# Varying a minibinder against a hemerythrin-like protein

Our target was a hemerythrin-like domain-containing protein from Geobacteraceae.

Target sequence: MAQIEWNPELSVGIEPIDEQHLKLIELLQGLEDAVRDGKDAALIEDTITNLFNYARVHFTAEEELLKKHKYPEEKLHQMEHNKFITKAFEFRESFDARKPGLNIEVVNFLSSWILSHIQITDQRYTRYLKKHGQV

Starting binder sequence: MSKEEQIEEMFKKMLKNPNLFFELARIIRRLVREEGMTIEEVREVLKELAGDDPKGQFLFYELDVYLNYFARKLEEERRQ

Predicted structure:
Amino acid sequence: MAQIEWNPELSVGIEPIDEQHLKLIELLQGLEDAVRDGKDAALIEDTITNLFNYARVHFTAEEELLKKHKYPEEKLHQMEHNKFITKAFEFRESFDARKPGLNIEVVNFLSSWILSHIQITDQRYTRYLKKHGQV
Amino acid sequence: MSKEEQIEEMFKKMLKNPNLFFELARIIRRLVREEGMTIEEVREVLKELAGDDPKGQFLFYELDVYLNYFARKLEEERRQ
Repeated sequence: MAQIEWNPELSVGIEPIDEQHLKLIELLQGLEDAVRDGKDAALIEDTITNLFNYARVHFTAEEELLKKHKYPEEKLHQMEHNKFITKAFEFRESFDARKPGLNIEVVNFLSSWILSHIQITDQRYTRYLKKHGQV
Repeated sequence: MSKEEQIEEMFKKMLKNPNLFFELARIIRRLVREEGMTIEEVREVLKELAGDDPKGQFLFYELDVYLNYFARKLEEERRQ
């Protein structure tokens, strides 16, 4: 999987959200580096947990924004966030059970999901908000 | 410390530090799997702790996502 890097085309035009997306990408890059460099398993698990916690906080901010502006697809957007959080629970349980080979699987999932979320899902709501003069 | 008190203590800590979310989920998992608490009993305790406070209500919503996941996980295991 190609490593995600921040670039201006990922901007959604909402500075607080862009800052959060940049932080997610930085956390993901740090995780990818730790796995590639063969860092300690406990450090990698902590890094994964921190990324999931930050994503959860970020999703809360987005959901509040979408609710405030009455975005018509708010619930569908929330469903995508809940799928990510459900996956985070699955990975956390697998780490607690010490299942092997999870680092690569988690990195691939996070890379694909975060990129798609920023490039596709989040762009939908920002286009709506711009069209209606709300950003 | 009672089962309900363990949930209450961690819920209050989570209101101050959202990063404890997965630790509370782990405590809930133990209480249900090992100590006989039902998911509905957990939900009622969390709902009561949330009260009418907007921050508590939002935390309850997030934990309810976990409870629904956990309920599905238990159902899947029952089919094995």

All structures and outcomes here were computed by a prediction model rather than measured, and real binding may differ.

## 1. F22R, R26M and F58I

With the starting binder as our template, the first variant combined F22R and R26M in helix 2 with F58I in helix 4. Computed binding went down. The binder had given up two aromatic rings and moved a positive charge, but neither it nor the template could be placed reliably on the target, so we had no contacts to explain the loss.

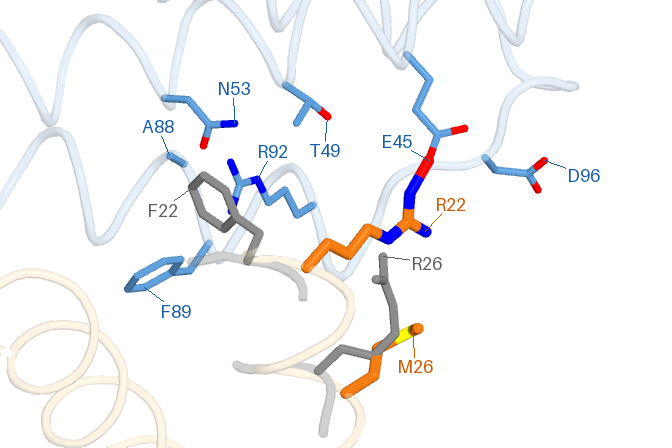
F22R and R26M, with old side chains in gray, new ones in orange and target residues in blue, including Thr49, Phe89, Arg92 and Asp96. Each close-up shows one of several predicted models, with close polar atoms joined by dashes; the text goes by what most predictions agree on, which may be fewer bonds.

## 2. Y66E

Back on the starting template, Y66E was predicted to be harmful. It replaced an aromatic ring in helix 4 with a negative charge. Perhaps that position preferred a less polar side chain, although the binding geometry remained uncertain.

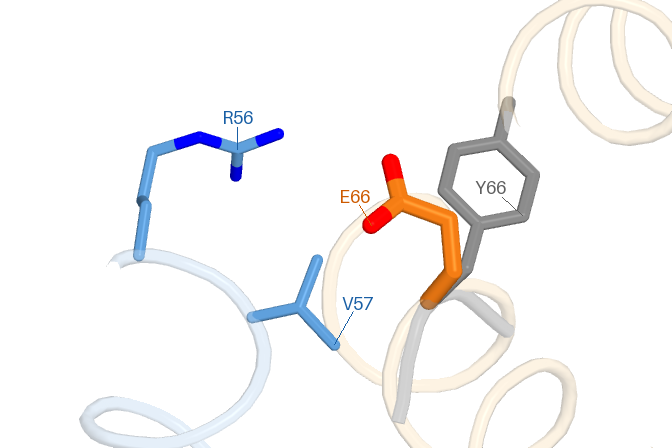
Y66E with target Arg56 and Val57, the old binder laid onto the new pose.

## 3. P18W, F22L and Y66L

Next came P18W and F22L in helix 2, together with Y66L in helix 4. Predicted affinity stayed about the same.

This variant did, however, settle into a defined position. Its Trp18 lay against target Thr49, Phe52, Asn53, Arg56 and Ala88, with a backbone hydrogen bond to Asn53. Binder Leu22 met target Phe89 and Arg92, while binder Leu66 touched target Ile85, Thr86 and Phe89. So nonpolar side chains could fit this helical face, but the contacts brought no clear advantage, and the template was kept.

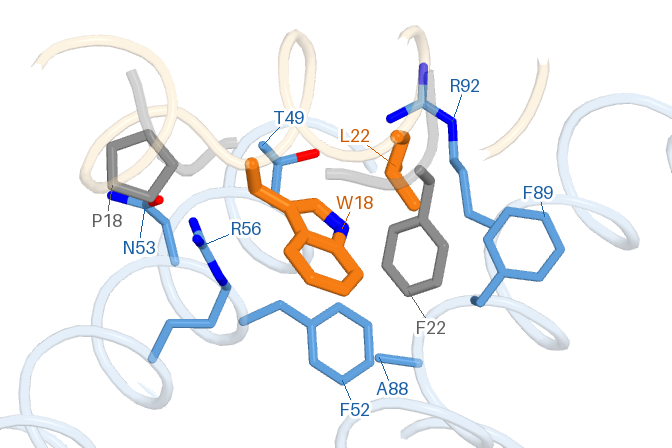
P18W and F22L with target residues including Phe52, Asn53, Arg56 and Phe89, the old binder laid onto the new pose.

## 4. V65N, Y66L and Y69R

When V65N, Y66L and Y69R were made together in helix 4, predicted affinity decreased. No dependable arrangement of the two proteins emerged. Since Y66L had just appeared in a harmless combination, we might suspect the two polar replacements, but neither was tested alone.

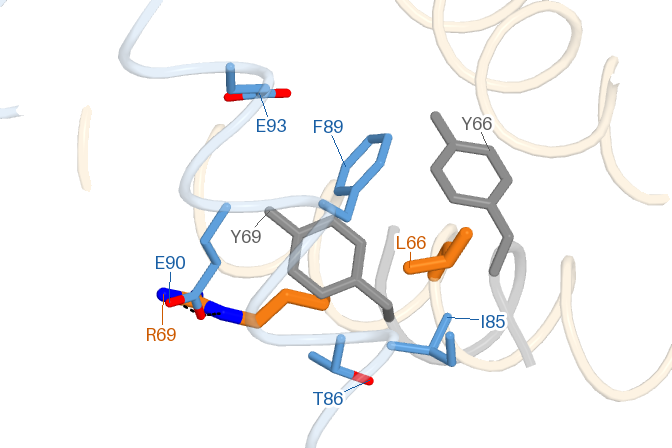
Y69R and Y66L with target Ile85, Thr86, Phe89, Glu90 and Glu93.

## 5. F21E

A single change in helix 2, F21E, sent computed binding down. As at binder position 66, an acid had replaced a ring. Losing hydrophobic surface was a plausible cause, though the complex was too uncertain to show it.

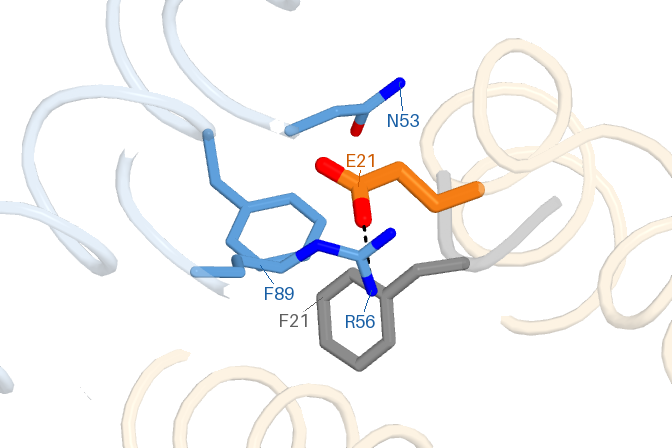
F21E with target Asn53, Arg56 and Phe89.

## 6. F22Q

One residue along, the change was F22Q, and predicted affinity decreased. Again we had no trustworthy contacts, but consider the pattern at this position. Leucine had been part of a harmless combination, arginine part of a harmful one, and now glutamine was unfavorable by itself. That suggested a preference for a nonpolar side chain.

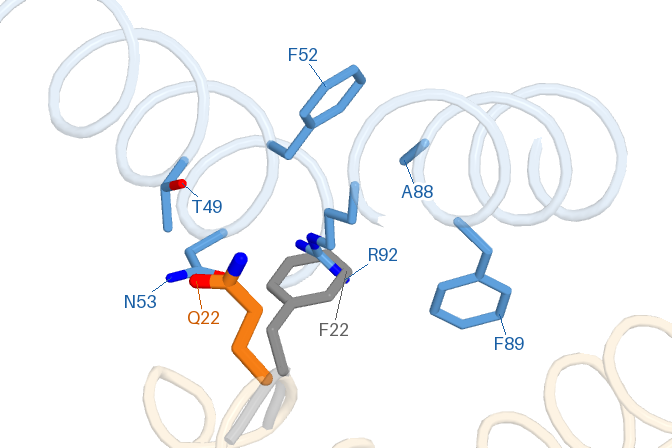
F22Q with target Thr49, Phe52, Asn53, Ala88, Phe89 and Arg92.

## 7. Y66F

Y66F, which removed only a hydroxyl group from helix 4, was predicted to be harmless. This time the binder could be placed, with its Phe66 resting against target Phe89. Set beside Y66E, the result implied that nonpolar surface mattered more here than the hydroxyl. With no clear gain, the template kept its tyrosine.

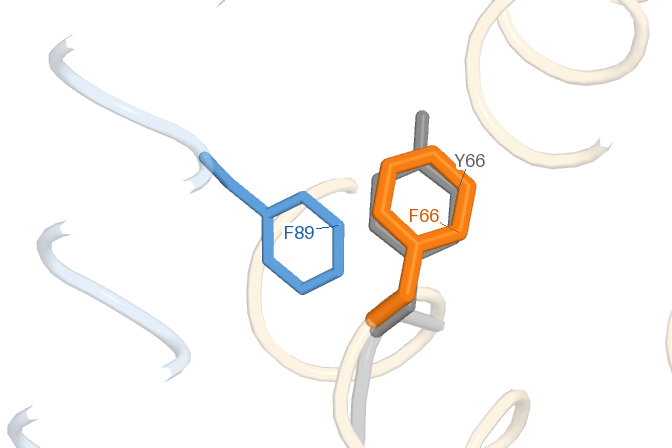
Y66F with target Phe89.

## 8. Y69T

With Y69T, a turn farther along helix 4, computed binding went down. Threonine is much shorter than tyrosine, and its branching near the backbone suits a helix less well. Either property could have mattered, and without a reliable complex we could not tell them apart.

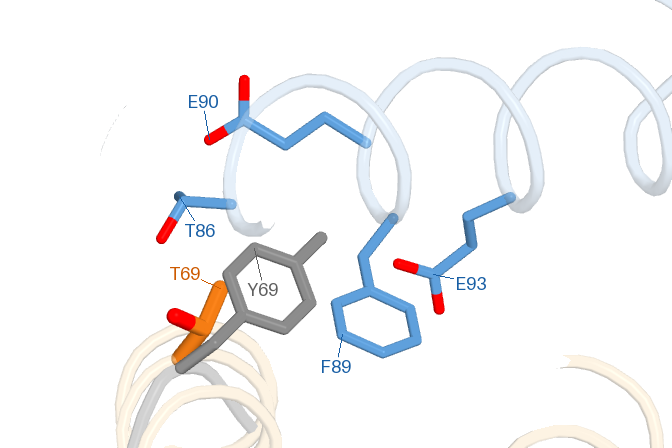
Y69T with target Thr86, Phe89, Glu90 and Glu93.

## 9. K73A

Another turn along that helix, K73A decreased predicted affinity. Alanine generally sits comfortably in helices, so the likelier cost was the loss of lysine's charge or reach. The binder's placement was too doubtful to identify a partner on the target.

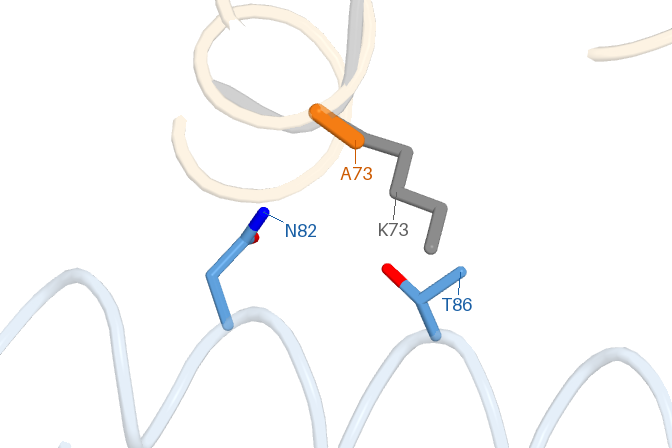
K73A with target Asn82 and Thr86, the old binder laid onto the new pose.

## 10. F21Y, F58T and Y69H

This variant joined F21Y in helix 2 to F58T and Y69H in helix 4. Computed binding was essentially unchanged, and the starting binder remained the template. Keeping rings at binder positions 21 and 69 may have helped, but the geometry was unresolved, and opposing effects could also have cancelled.

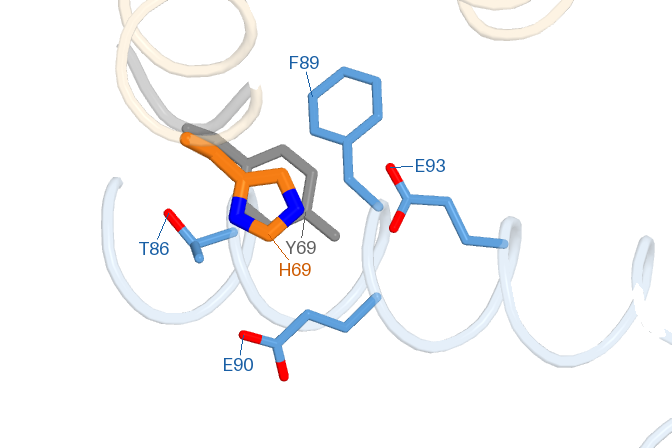
Y69H with target Thr86, Phe89, Glu90 and Glu93.

## 11. F58R

Then came F58R in helix 4. Predicted affinity increased greatly, and this variant became the template.

With Phe58, the binder had lacked a well-defined place on the target. Now it had one, in which Arg58 formed a salt bridge with target Glu63 and both touched and hydrogen-bonded to target Thr60. Think about what arginine offers: a long arm ending in a positive group that donates hydrogen bonds. That suits an acid next to a hydroxyl far better than a phenyl ring does, and it probably helped anchor the binder.

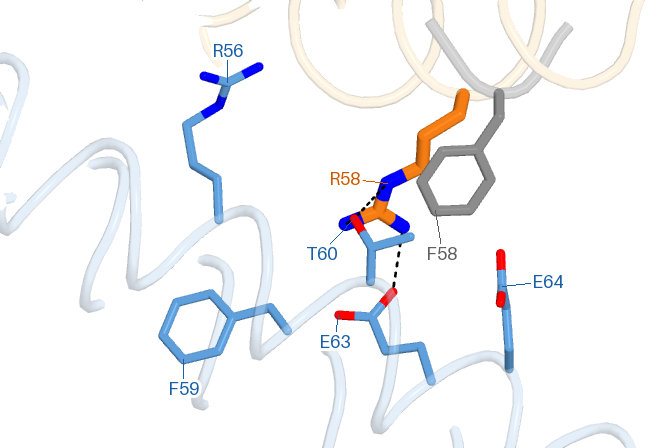
F58R with target Arg56, Phe59, Thr60, Glu63 and Glu64.

## 12. R58Q

On the new template, the same position underwent R58Q, and computed binding went down. Binder Gln58 preserved both the packing and the hydrogen bond with target Thr60, but the salt bridge to target Glu63 was gone. This was a useful comparison, because it suggested that the charge pair contributed something a neutral hydrogen bond donor could not. Arg58 stayed.

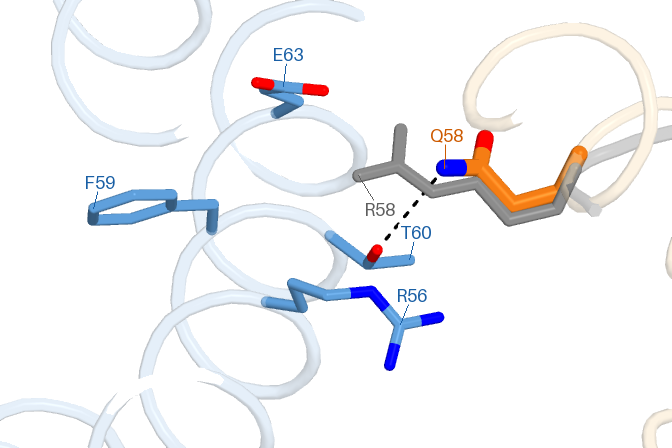
R58Q with target Arg56, Phe59, Thr60 and Glu63.

## 13. N19D, F21I and V65I

N19D and F21I in helix 2 arrived together with V65I in helix 4. The combination was predicted to be helpful, and all three changes joined Arg58 in the template.

Binder Val65 had touched only target Asn82, whereas the larger Ile65 also reached Ile85 and Thr86. Binder Ile21 kept phenylalanine's contacts with target Arg56 and Phe89. Binder Asp19 still lay against target Asn53, though without the earlier backbone hydrogen bond.

The rest of the interface adjusted too. Binder Phe22, Tyr61 and Lys73 gained packing against target Thr49, Asn82 and Glu93, respectively. Meanwhile, binder Arg29 lost its salt bridge to target Glu93, and binder Tyr69 stopped packing against target Phe89 and Glu93. Fuller packing around Ile65 was an appealing explanation, but the credit belonged to the three changes as a group.

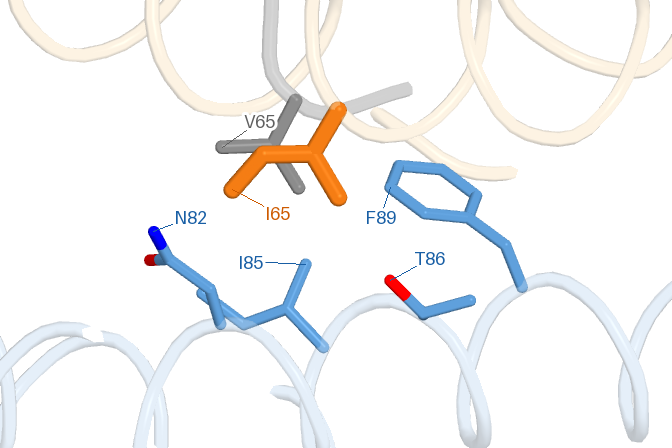
V65I with target Asn82, Ile85, Thr86 and Phe89.

## 14. D19A

D19A, near the start of helix 2, left predicted affinity about where it was. Aspartate had rested against target Asn53, while alanine only grazed Asn53 and Arg56. Apparently neither the charge nor that contact contributed much, which also hinted that the previous gain had not depended on the acid. The template retained Asp19.

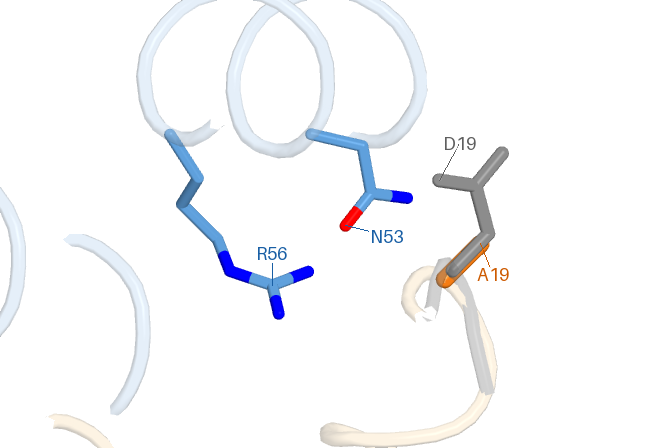
D19A with target Asn53 and Arg56.

## 15. R72N

In helix 4, R72N was predicted to be harmless. Binder Arg72 had only brushed target Thr86, and asparagine made no lasting contact at all. Notice the contrast with binder position 58: this arginine had no salt bridge to the target to lose, which probably made it easier to replace. The change was not carried forward.

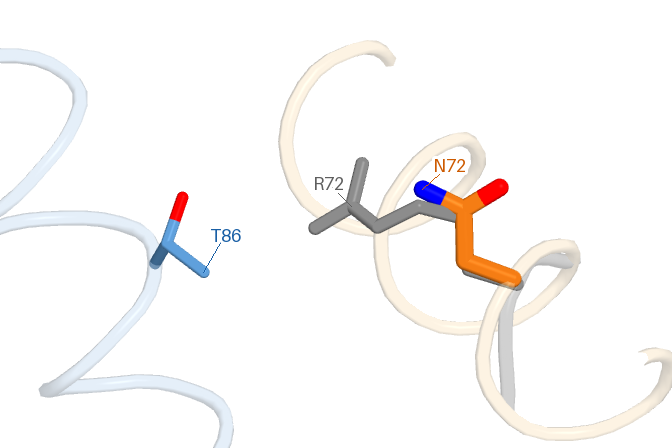
R72N with target Thr86.

## 16. D19N, F22D and E62Y

The next variant combined D19N and F22D in helix 2 with E62Y in helix 4. Predicted affinity decreased.

Binder Phe22 had nestled among target Thr49, Phe52, Asn53, Ala88, Phe89 and Arg92. Aspartate kept only Arg92, with which it formed a salt bridge. Binder Asn19 added a hydrogen bond to target Asn53. At binder position 62, glutamate's salt bridge to target Arg56 gave way to tyrosine packing against Arg56 and Ile85, with hydrogen bonds to target Thr60 and the Arg56 backbone.

Elsewhere, binder Arg29, Tyr66 and Tyr69 gained interactions with target Glu93, while binder Ile21, Ala25 and Lys73 lost packing against target Arg56, Phe89 and Glu93, respectively. The new polar contacts evidently did not make up for the losses. Removing the Phe22 ring was a likely cause, though this variant did not isolate it.

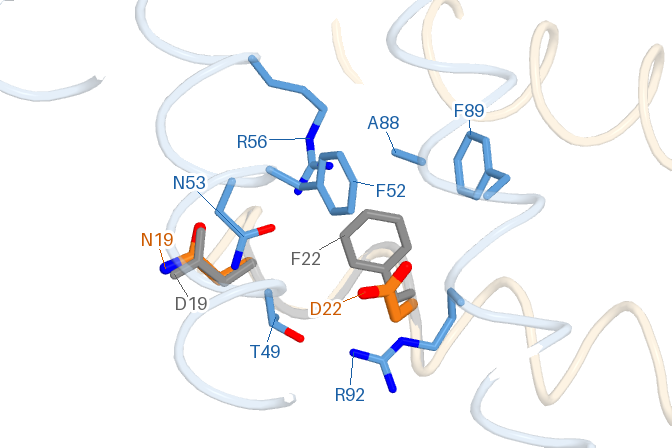
F22D and D19N with target residues including Thr49, Phe52, Asn53, Phe89 and Arg92.

## 17. F22E

F22E was made on its own, and computed binding went down. Glutamate still reached target Phe89 and Arg92, but lost the ring's contacts with Thr49, Phe52, Asn53 and Ala88. Target Glu93 gained a salt bridge from binder Arg29 and a hydrogen bond from binder Tyr66, while losing its packing with binder Lys73.

Every variant with a polar or charged residue at position 22 had now fared worse than its template. The reasonable inference was that this largely hydrophobic patch favored nonpolar cover, even with a target arginine at its edge.

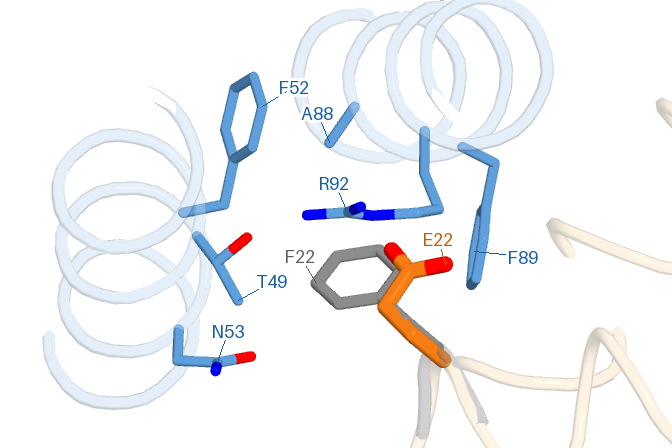
F22E with target Thr49, Phe52, Asn53, Ala88, Phe89 and Arg92.

## 18. R26W, R29L and Y61F

Here R26W and R29L in helix 2 accompanied Y61F in helix 4. Predicted affinity decreased sharply, and the binder could no longer be positioned with confidence.

In the template, binder Arg26 and Arg29 both formed salt bridges with target Asp96, and Arg29 also leaned on target Glu93. Binder Tyr61 touched and hydrogen-bonded to target Gln78 and Asn82. The changes removed both charges and the hydroxyl at once. Any relief of repulsion between binder Arg26 and nearby target Arg92 was apparently outweighed, although we could not say which loss mattered most.

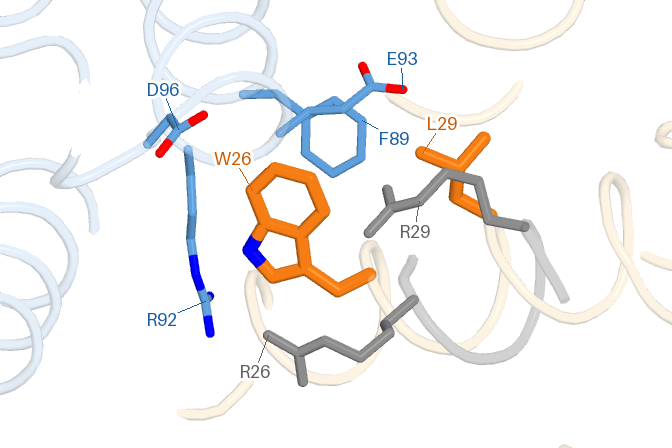
R26W and R29L with target Phe89, Arg92, Glu93 and Asp96.

## 19. E9A, V45L and R78A

E9A in helix 1, V45L in helix 3 and R78A in helix 4 together made little difference to computed binding. None of these binder positions stayed in contact with the target before or after the change, which plausibly explained their tolerance. The template stood.

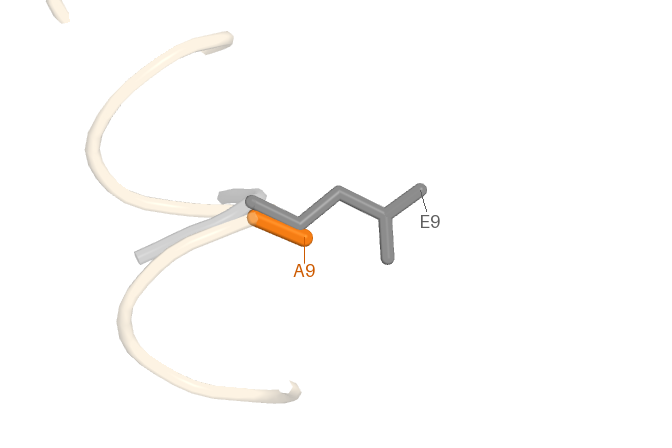
E9A, with no target residue close enough to be drawn.

## The resulting design and what the predictions favored

The best design overall was variant 13, which carried N19D, F21I, F58R and V65I. Its predicted affinity was far higher than that of the starting binder, and its interface was modelled with confidence.

Final binder sequence: MSKEEQIEEMFKKMLKNPDLIFELARIIRRLVREEGMTIEEVREVLKELAGDDPKGQRLFYELDIYLNYFARKLEEERRQ

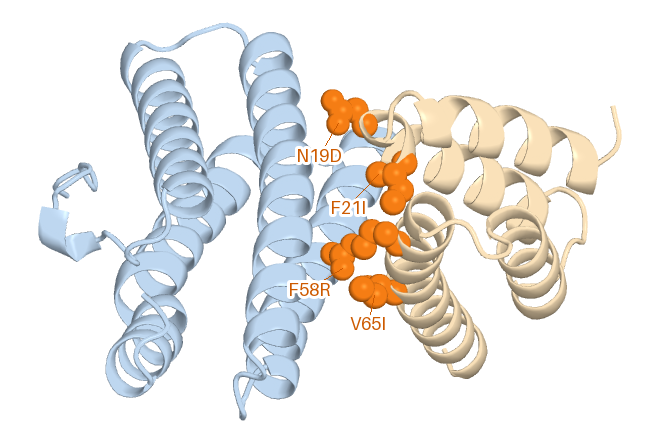
The whole final complex, with the target in pale blue, the binder in pale orange and the side chains that differ from the start as orange spheres.

So what did this target want? The predictions favored a nonpolar center flanked by matched polar groups, presented by binder helices 2 and 4. In the center, binder Phe22 covered the patch around target Phe52, Ala88 and Phe89. Binder Ile21, Ala25 and Tyr66 also gathered around Phe89, while binder Ile65 reached target Ile85 and Thr86. A ring seemed useful at binder position 69, where tyrosine lay against target Thr86 and Glu90 and hydrogen-bonded to Glu93.

Around that center, the clearest preference was for arginine at binder position 58, facing target Thr60 and Glu63. Binder Lys73, which paired with target Glu93 in the final complex, had also been favored over alanine. The evidence was less direct for binder Arg26 and Arg29 opposite target Asp96, binder Tyr61 opposite target Gln78 and Asn82, and binder Glu62 opposite target Arg56, because these were changed only in groups. Binder positions 9, 19, 45, 72 and 78 tolerated the replacements made in the harmless variants.

The predictions argued against acids at binder positions 21 and 66, polar or charged residues at 22, threonine at 69, and stripping the polar groups from 26, 29 and 61 together. Above all, they favored keeping a hydrophobic side chain at position 22 and a long, positively charged one at position 58.